A minibinder and its mutants against sarcosine oxidase subunit gamma

Our starting design is an 84-residue minibinder: GGLVRLLVYEDFVYIVMPLNGDVDVTSGLPGNTREVAVQVARDHLSELPKDSPKYREAKELLDSIPSGLDEEEFREWVRRLAES

Its target is sarcosine oxidase subunit gamma from Alphaproteobacteria: MADFALLHRPALADAKSGPFGAPSNAQRITLTALPEGHVLHVLSARGSGDLQDLIPRIGDGTPHAVRPYGPGQWFVIGDAPLSAAEIFGRTPLLDGKASIADQSHGRVRIGISGASVEAVLAKGTAVDLVVSNFPVGHSAMTLIGHISALISRTGEHSFELLVLRGFAASLWDELIEMSLEFGVDANFGS

In silico complex, binder last:
Amino acid sequence: MADFALLHRPALADAKSGPFGAPSNAQRITLTALPEGHVLHVLSARGSGDLQDLIPRIGDGTPHAVRPYGPGQWFVIGDAPLSAAEIFGRTPLLDGKASIADQSHGRVRIGISGASVEAVLAKGTAVDLVVSNFPVGHSAMTLIGHISALISRTGEHSFELLVLRGFAASLWDELIEMSLEFGVDANFGS
Amino acid sequence: GGLVRLLVYEDFVYIVMPLNGDVDVTSGLPGNTREVAVQVARDHLSELPKDSPKYREAKELLDSIPSGLDEEEFREWVRRLAES
Repeated sequence: MADFALLHRPALADAKSGPFGAPSNAQRITLTALPEGHVLHVLSARGSGDLQDLIPRIGDGTPHAVRPYGPGQWFVIGDAPLSAAEIFGRTPLLDGKASIADQSHGRVRIGISGASVEAVLAKGTAVDLVVSNFPVGHSAMTLIGHISALISRTGEHSFELLVLRGFAASLWDELIEMSLEFGVDANFGS
Repeated sequence: GGLVRLLVYEDFVYIVMPLNGDVDVTSGLPGNTREVAVQVARDHLSELPKDSPKYREAKELLDSIPSGLDEEEFREWVRRLAES
């Protein structure tokens, strides 16, 4: 039997922080290790009908928190941590039509923003990020460099990346490298 | 090092991915069936480089899950696996 307490260490605890790259201009990038919060993986049950009205019920009211991941699958994202009991208490809101798997500790949220953020991300992903084709609230699975991530537009000049914990540090470093031309402020969220 | 594995802790099934000697978990929820756990594992596989050790570990884990288990049988199977 393992006799250690299960300790959660943030995946980005040892990540680089501070300013890097070009010293100044209006094009500087902000890169943020977002709060782990909650990452609820919702999976539709076999034979379920329309779930459109149900999925948002398990969230916290944050706009655009429901992120399609694949057929019959979503992530519901928010900044506040949820206990196992809180998540279990929300499962009945899905009326037996979907299940929740808590991935809050297995997937890492990274924010990236700035006037030139699309130009930075274009260095690593083939997804067309022009706002008319990828509006606020849209998400897509992609590679950034060699790393799979769910990319979501959260504002006119802001995106959130959701990545498996094991690749979070590598993705963080890649994003810094991609941002050097414009300069980047890499920081930890509160 | 470390292995991608399943663990039962406080009645939840977790997918464990050790990071630099620390234990970190991808959690499951009470009421998760074998079907849900298999789909979560498939999703992890789809996001791993296929030539990585973590891909092979996750695939071996996925392939090892017995069919036909109900929720309690699945948790018990996970407990016994973790003890081995």

All structures and binding outcomes here are computed, and none is measured. The binder's third strand runs beside the target's Asp102 and Gln103, and the following loop rests on the target's Ile87 and Phe88. The binder's first helix crosses the target's sheet at Leu43, Tyr69, Arg107 and Leu164. Each mutant is made from the best design so far, the reference, and compared with it.

1. We want a binder at least as good as the start. Do V23L and S27R, in the third strand, clear that bar? Val23 grazes the target's Leu6, and Ser27 hydrogen-bonds to its Asp102. Yes, the mutant is predicted to surpass it, and becomes the reference. The pose shifts, Leu23 brushes the target's Arg165, and Arg27 keeps a backbone bond to Asp102 while adding a salt bridge. That charge pairing plausibly helps, though neither mutation is tested alone.

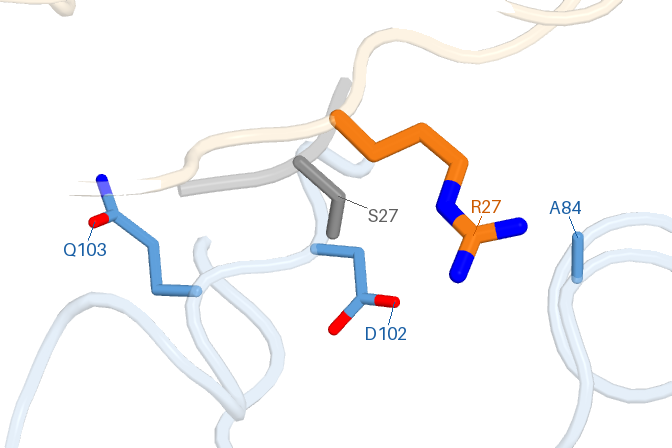
S27R beside the target's Ala84, Asp102 and Gln103, with the old side chain gray, the new one orange and target residues blue. The close-ups each come from a single predicted structure, whose polar contacts are dashed; the discussion ignores those that don't recur across predictions.

2. Would D24F, N32H and E47Y tighten or loosen the grip? Asp24 in the third strand and Asn32 in the next loop hydrogen-bond to the target's backbone, while Glu47, on the first helix, bonds to the target's Tyr69 and pairs with its Arg107. They loosen it greatly in the prediction, and no reliable pose emerges. Burying a bulky, neutral ring where an acid met arginine could be costly, but the other mutations may share the blame.

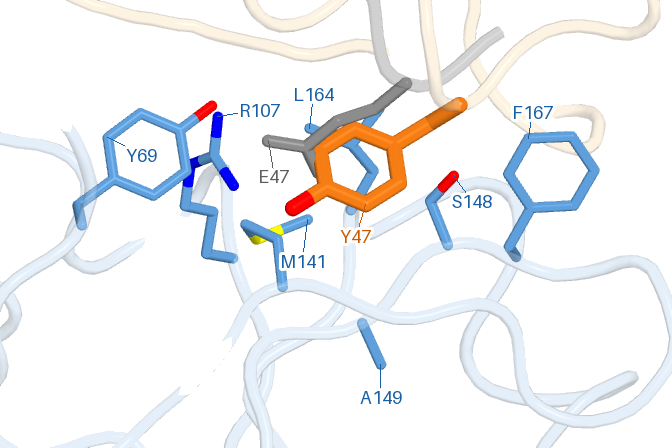
E47Y laid onto the reference pose, near the target's Tyr69, Arg107 and Leu164.

3. Do L23I and R27E damage binding? Leu23 skims the target's Arg165, and Arg27 pairs with its Asp102. They do; predicted binding suffers. The binder shifts, neither new residue holds a steady contact, and its Val36 leaves the target's Ser99. A likely cause is that glutamate turns attraction to Asp102 into repulsion.

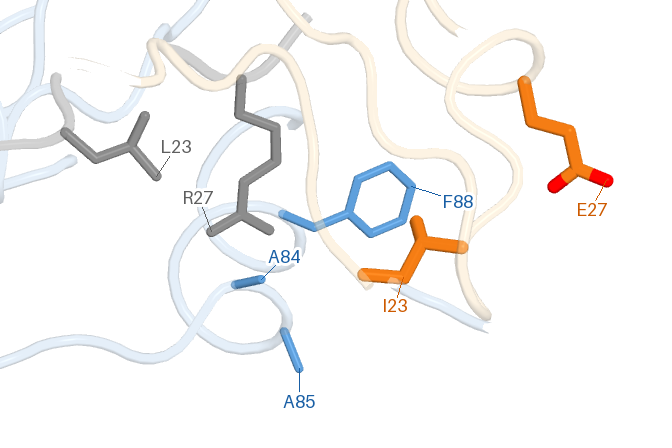
R27E and L23I, with the old binder laid onto the new pose, near the target's Ala84, Ala85 and Phe88.

4. How does the binder compare after R27M and P30K? Arg27 supplies that salt bridge, and Pro30, in the loop, lies against the target's Phe88. It is predicted to bind far worse than the reference. No placement can be trusted, so we can only infer why: methionine cannot pair with an acid, and lysine brings charge to a nonpolar patch.

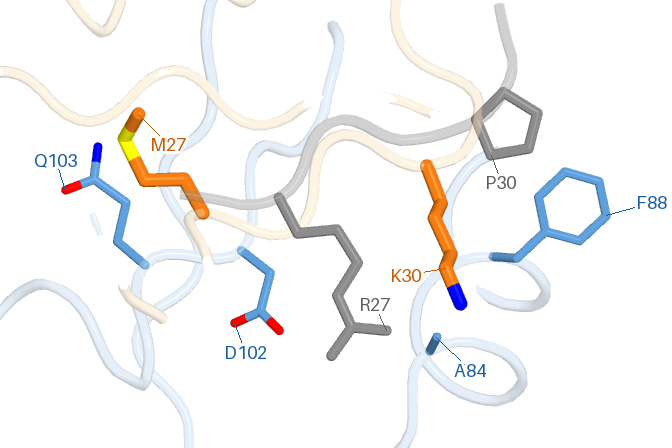
R27M and P30K with the target's Ala84, Phe88, Asp102 and Gln103.

5. Are the loop mutations N20M and L48M enhancing, neutral or detrimental? Asn20 has no regular partner on the target, and Leu48 leans on the target's Phe167. Neutral, by computed affinity, so the reference stays. In a shifted pose, Met20 just reaches the target's Gly166 and Met48 still meets Phe167. One greasy side chain seems able to stand in for another against this ring.

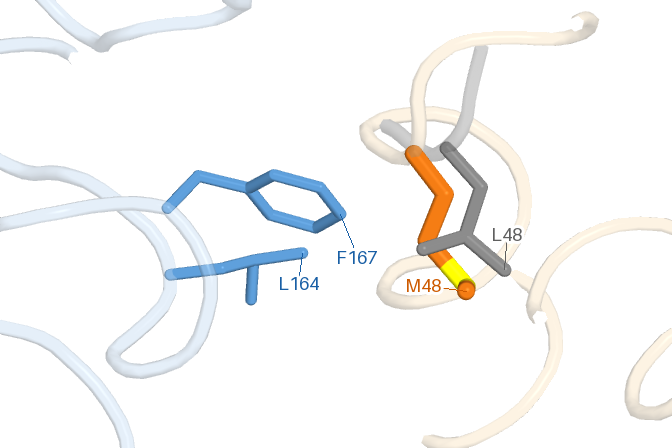
L48M beside the target's Leu164 and Phe167.

6. Does a mutant with N20W and G28I at least match the reference? Neither Asn20 nor Gly28, in the third strand, touches the target consistently. Yes, it far surpasses it in predicted binding, and both mutations carry forward. Trp20 finds no steady partner, and Ile28 lightly touches the target's Ile100 and Ala101. The binder resettles, losing some helix contacts but bringing its Phe12, Tyr14 and Asp24 against the target's Ala84, Phe4 and Gly106, respectively. Isoleucine may stiffen a strand that glycine leaves flexible, but the local contacts do not explain so large a gain.

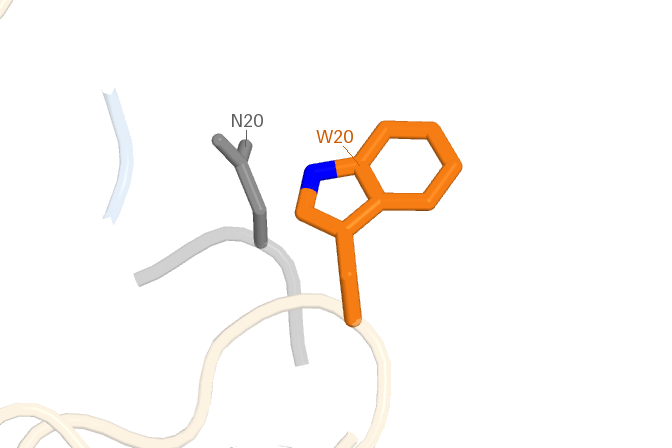
N20W, with the old binder laid onto the new pose and no target residue close enough to draw.

7. Would T26I and N32I tighten or loosen the hold? Thr26, in the third strand, sits against the target's Gln103, and Asn32 grazes its Ser99. The modelled hold loosens sharply. Both isoleucines keep those neighbors, and some contacts form elsewhere, but the binder's Tyr14 and Val25 come off the target's Phe4. Removing these polar groups may disturb how the strands sit.

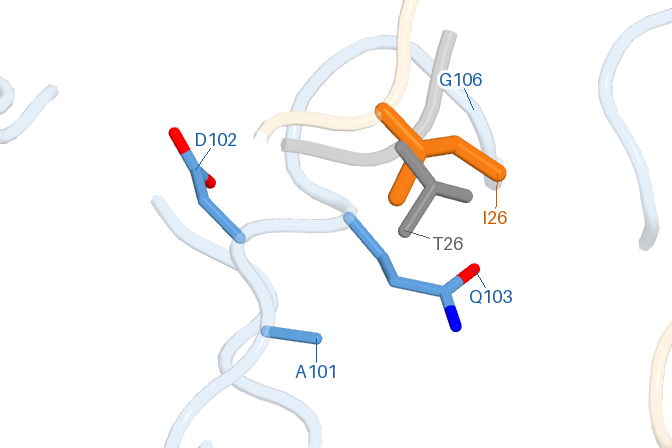
T26I among the target's Ala101, Asp102, Gln103 and Gly106.

8. Is binding harmed by L19K and R27P? Leu19, in the second strand, touches the target's Gly166, and Arg27 now meets its Ala84 as well as Asp102. It is; predicted binding suffers badly. Lys19 puts a positive charge beside the target's positive Arg165. Pro27 retains a backbone bond to Asp102 but no salt bridge, and the binder's Val25 loses its backbone bonds to the target. Repulsion, lost charge pairing and a distorted strand could all contribute.

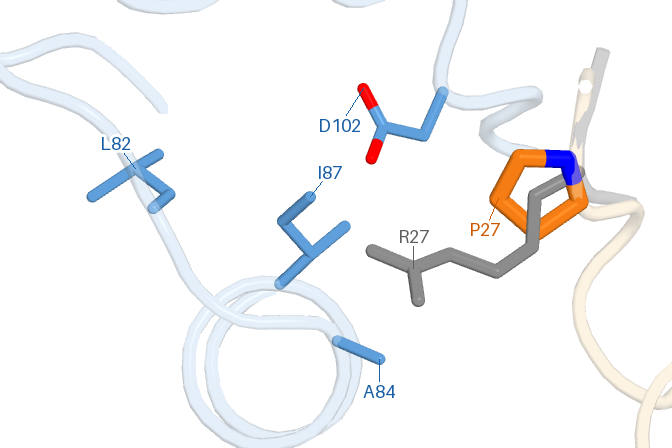
R27P with the target's Leu82, Ala84, Ile87 and Asp102.

9. Where do R27A and E47K leave the binder relative to the reference? Arg27 pairs with the target's Asp102, and Glu47 with its Arg107. The mutant is expected to bind far worse, and it finds no convincing pose. Neither salt bridge is possible now, and lysine would face a like charge, which probably compounds the loss.

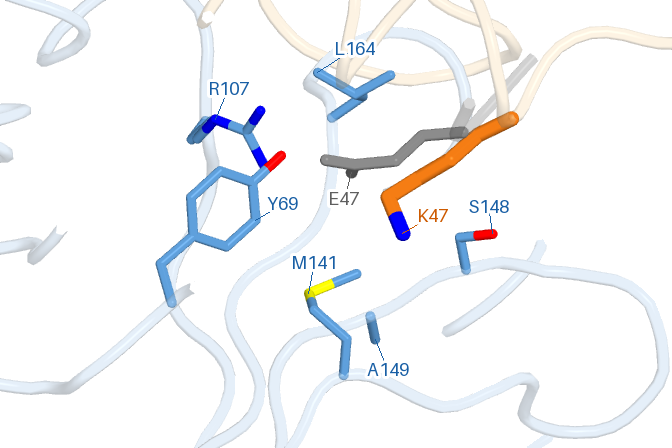
E47K laid onto the reference pose, near the target's Tyr69, Arg107 and Ser148.

10. How should we classify L7I with P30I: enhancing, neutral or detrimental? Leu7, in the first strand, rests on the target's Phe4, and Pro30 on its Phe88. Strongly detrimental, in the prediction. Ile7 still reaches Phe4, but Ile30 loses steady contact, and the binder's Asp22 no longer pairs with the target's Arg165. Both mutants that replace Pro30 fare badly, suggesting that its rigid ring shapes the loop against Phe88, although neither isolates it.

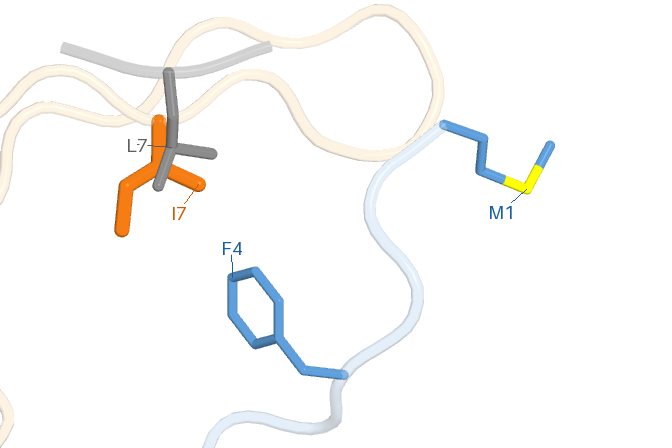
L7I beside the target's Met1 and Phe4.

11. Can a mutant with D24T and L29W meet the reference's standard? Asp24 touches the target's Gly106, while Leu29, in the loop, nestles among its Ile87, Phe88 and Ile100, with a backbone bond to the last. No, its predicted binding falls short. Thr24 keeps its contact, but Trp29 leaves Ile100 for the target's Ala84 and Asp102, and the binder's Pro30 comes off Phe88. Tryptophan is probably too large for the space leucine fills.

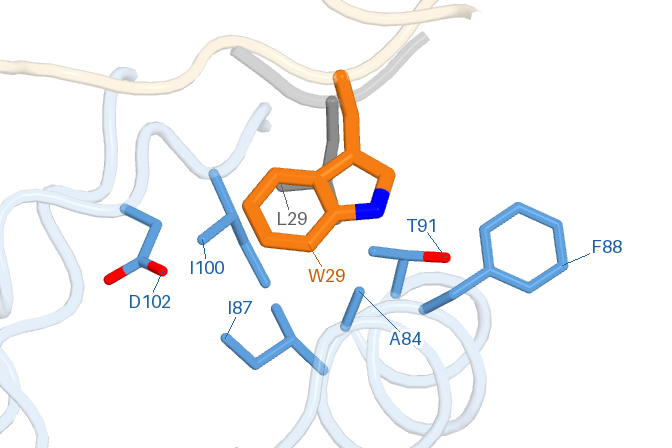
L29W amid the target's Ala84, Ile87, Phe88, Ile100 and Asp102.

12. Would Y9D alone tighten or loosen the grip? Tyr9, in the loop after the first strand, only brushes the target's Ala2. It tightens the predicted grip, and this mutant becomes the reference. Asp9 lies against the target's Met1, although the binder's Val25 loses a backbone bond to the target's Gly106. Here the credit belongs to one mutation. The acid may suit the target's positively charged amino terminus, but the contacts do not establish that.

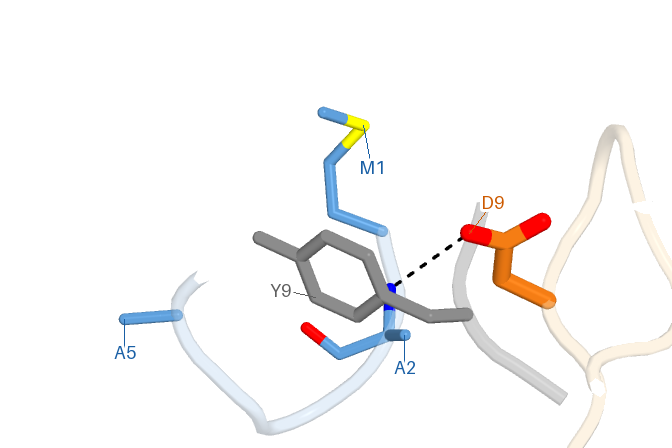
Y9D near the target's Met1, Ala2 and Ala5.

13. Do W20N, L23V and A41L damage binding? Trp20 now rests on the target's Gly166, Leu23 skims its Ala5, His105 and Arg165, and Ala41, in the first helix, has no steady target contact. They don't; predicted binding improves, and all three carry forward, restoring the starting residues at 20 and 23. The new side chains touch the target little or not at all. Elsewhere, the binder's Arg5 pairs with the target's Asp3, and binder Thr26 hydrogen-bonds to target Gln103. The benefit appears indirect, and we cannot assign it to one mutation.

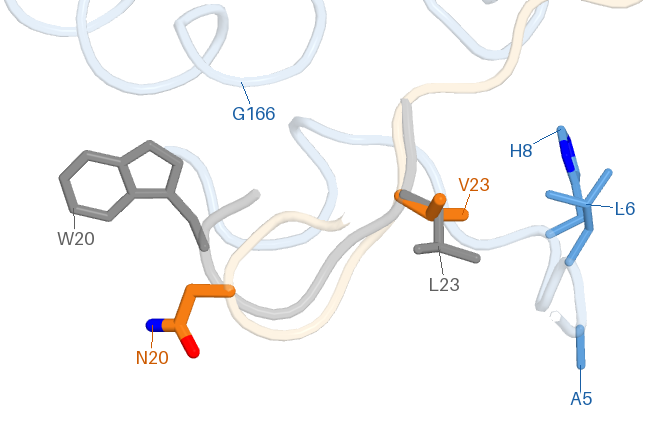
L23V and W20N with the target's Ala5, Leu6, His8 and Gly166.

14. Following V23A, D24L and N32S, how does the binder compare? Val23 and Asn32 make only glancing contacts, and Asp24 meets the target's Gly106. It is predicted to bind comparably, so we keep the reference. Ala23 and Ser32 remain marginal, while Leu24 also reaches the target's Leu164 and Arg165. Losses elsewhere, including the salt bridge to the target's Asp3, may offset the added packing.

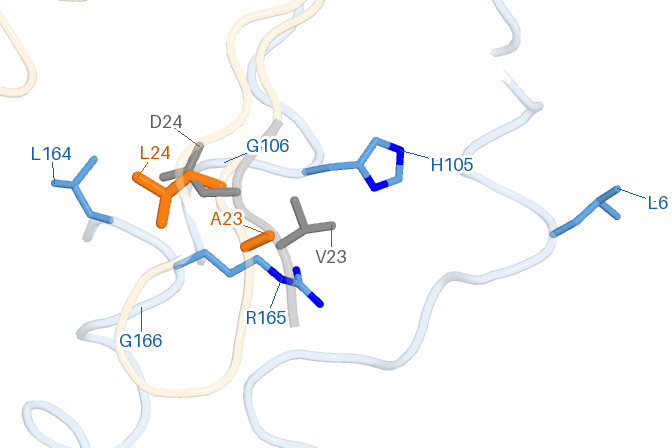
D24L and V23A near the target's His105, Gly106, Leu164 and Arg165.

15. Is the effect of D24P and E47D enhancing, neutral or detrimental? Asp24 lies on the target's Gly106, and Glu47 engages its Tyr69, Arg107, Met141, Ser148 and Leu164. Neutral, as modelled, and the reference stands. Pro24 adds contact with the target's Arg165. The shorter Asp47 gives up Tyr69 and Met141, yet keeps the Arg107 salt bridge and hydrogen-bonds to Ser148. Set beside the tyrosine and lysine mutants, this suggests that charge matters more than reach here.

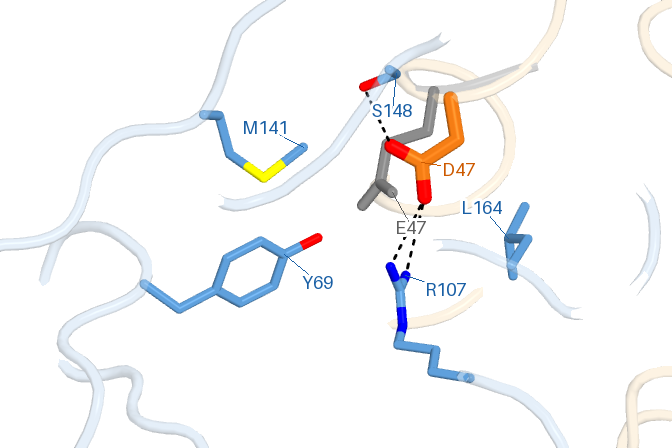
E47D among the target's Tyr69, Arg107, Met141, Ser148 and Leu164.

16. With the reference as our bar, do V8E and T26I clear it? Val8, in the first strand, grazes the target's Met1, and Thr26 hydrogen-bonds to its Gln103. No, computed binding falls short. Glu8 has no steady partner, and Ile26 touches Gln103 without the bond. Isoleucine branches like threonine but lacks its hydroxyl, a plausible liability in both mutants carrying T26I, though each has another mutation.

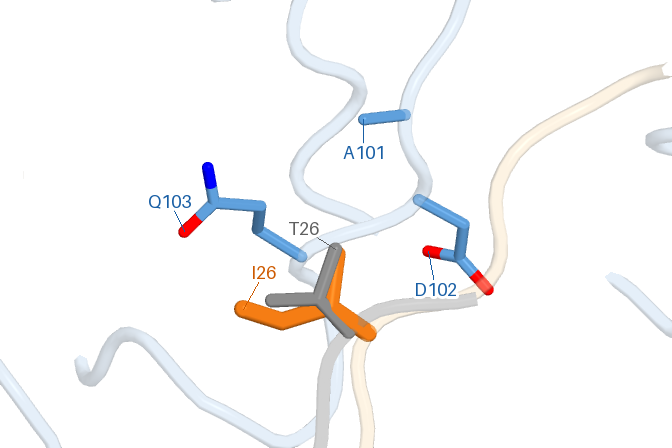
T26I beside the target's Ala101, Asp102 and Gln103.

17. Would V23D and V25D strengthen or weaken the hold? Val23 lightly touches the target, while Val25, also in the third strand, lies against the target's Phe4 and Leu6 and shares a backbone bond with its His105. They greatly weaken the predicted hold, leaving no dependable pose. Burying charge against nonpolar side chains is costly, and aspartate suits strands poorly, so both packing and backbone pairing may fail.

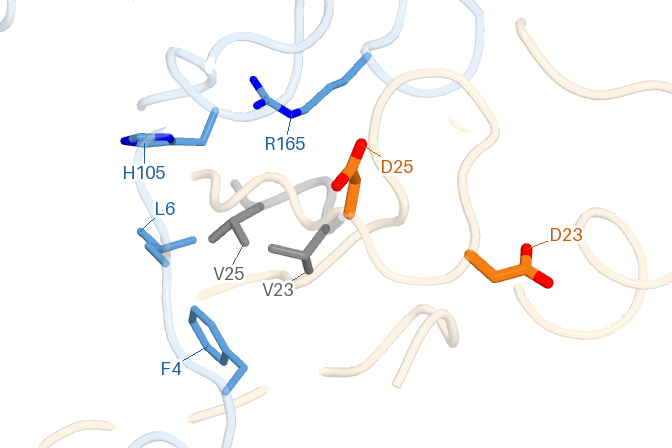
V25D and V23D laid onto the reference pose, near the target's Phe4, Leu6, His105 and Arg165.

The best design overall is mutant 13, which differs from the start by Y9D, S27R, G28I and A41L. It is predicted to bind far better than the start, with a confidently modelled interface.

Its sequence is: GGLVRLLVDEDFVYIVMPLNGDVDVTRILPGNTREVAVQVLRDHLSELPKDSPKYREAKELLDSIPSGLDEEEFREWVRRLAES

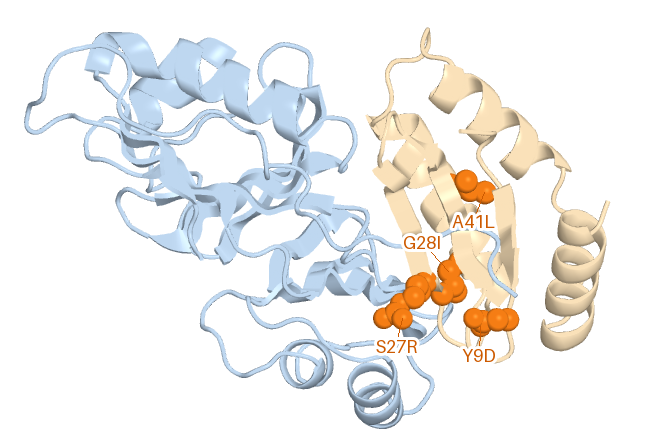
The whole final complex, with the target pale blue, the binder pale orange and side chains that differ from the start as orange spheres.

So what does this target want? The predictions favor a binder whose backbone at 25, 27 and 29 pairs with the target's His105, Asp102 and Ile100. They favor complementary charges, with arginine at binder position 27 for the target's Asp102 and an acid at 47 for its Arg107, along with threonine's hydroxyl at 26 for its Gln103. Modest nonpolar side chains cover the greasy patches: the binder's Val25 on the target's Phe4 and Leu6, and the binder's Leu29 and Pro30 around the target's Phe88.

On the binder, aspartate is favored over tyrosine at 9, while Ile28 and Leu41 accompany predicted gains without being tested alone, and positions 20, 24 and 48 appear to tolerate change. Since most mutations come in groups, the cautions are inferences too. The predictions disfavor removing or reversing the charges at 27 and 47, placing a positive charge beside the target's Arg165, crowding position 29, replacing Pro30, and putting acids at 23 and 25 together.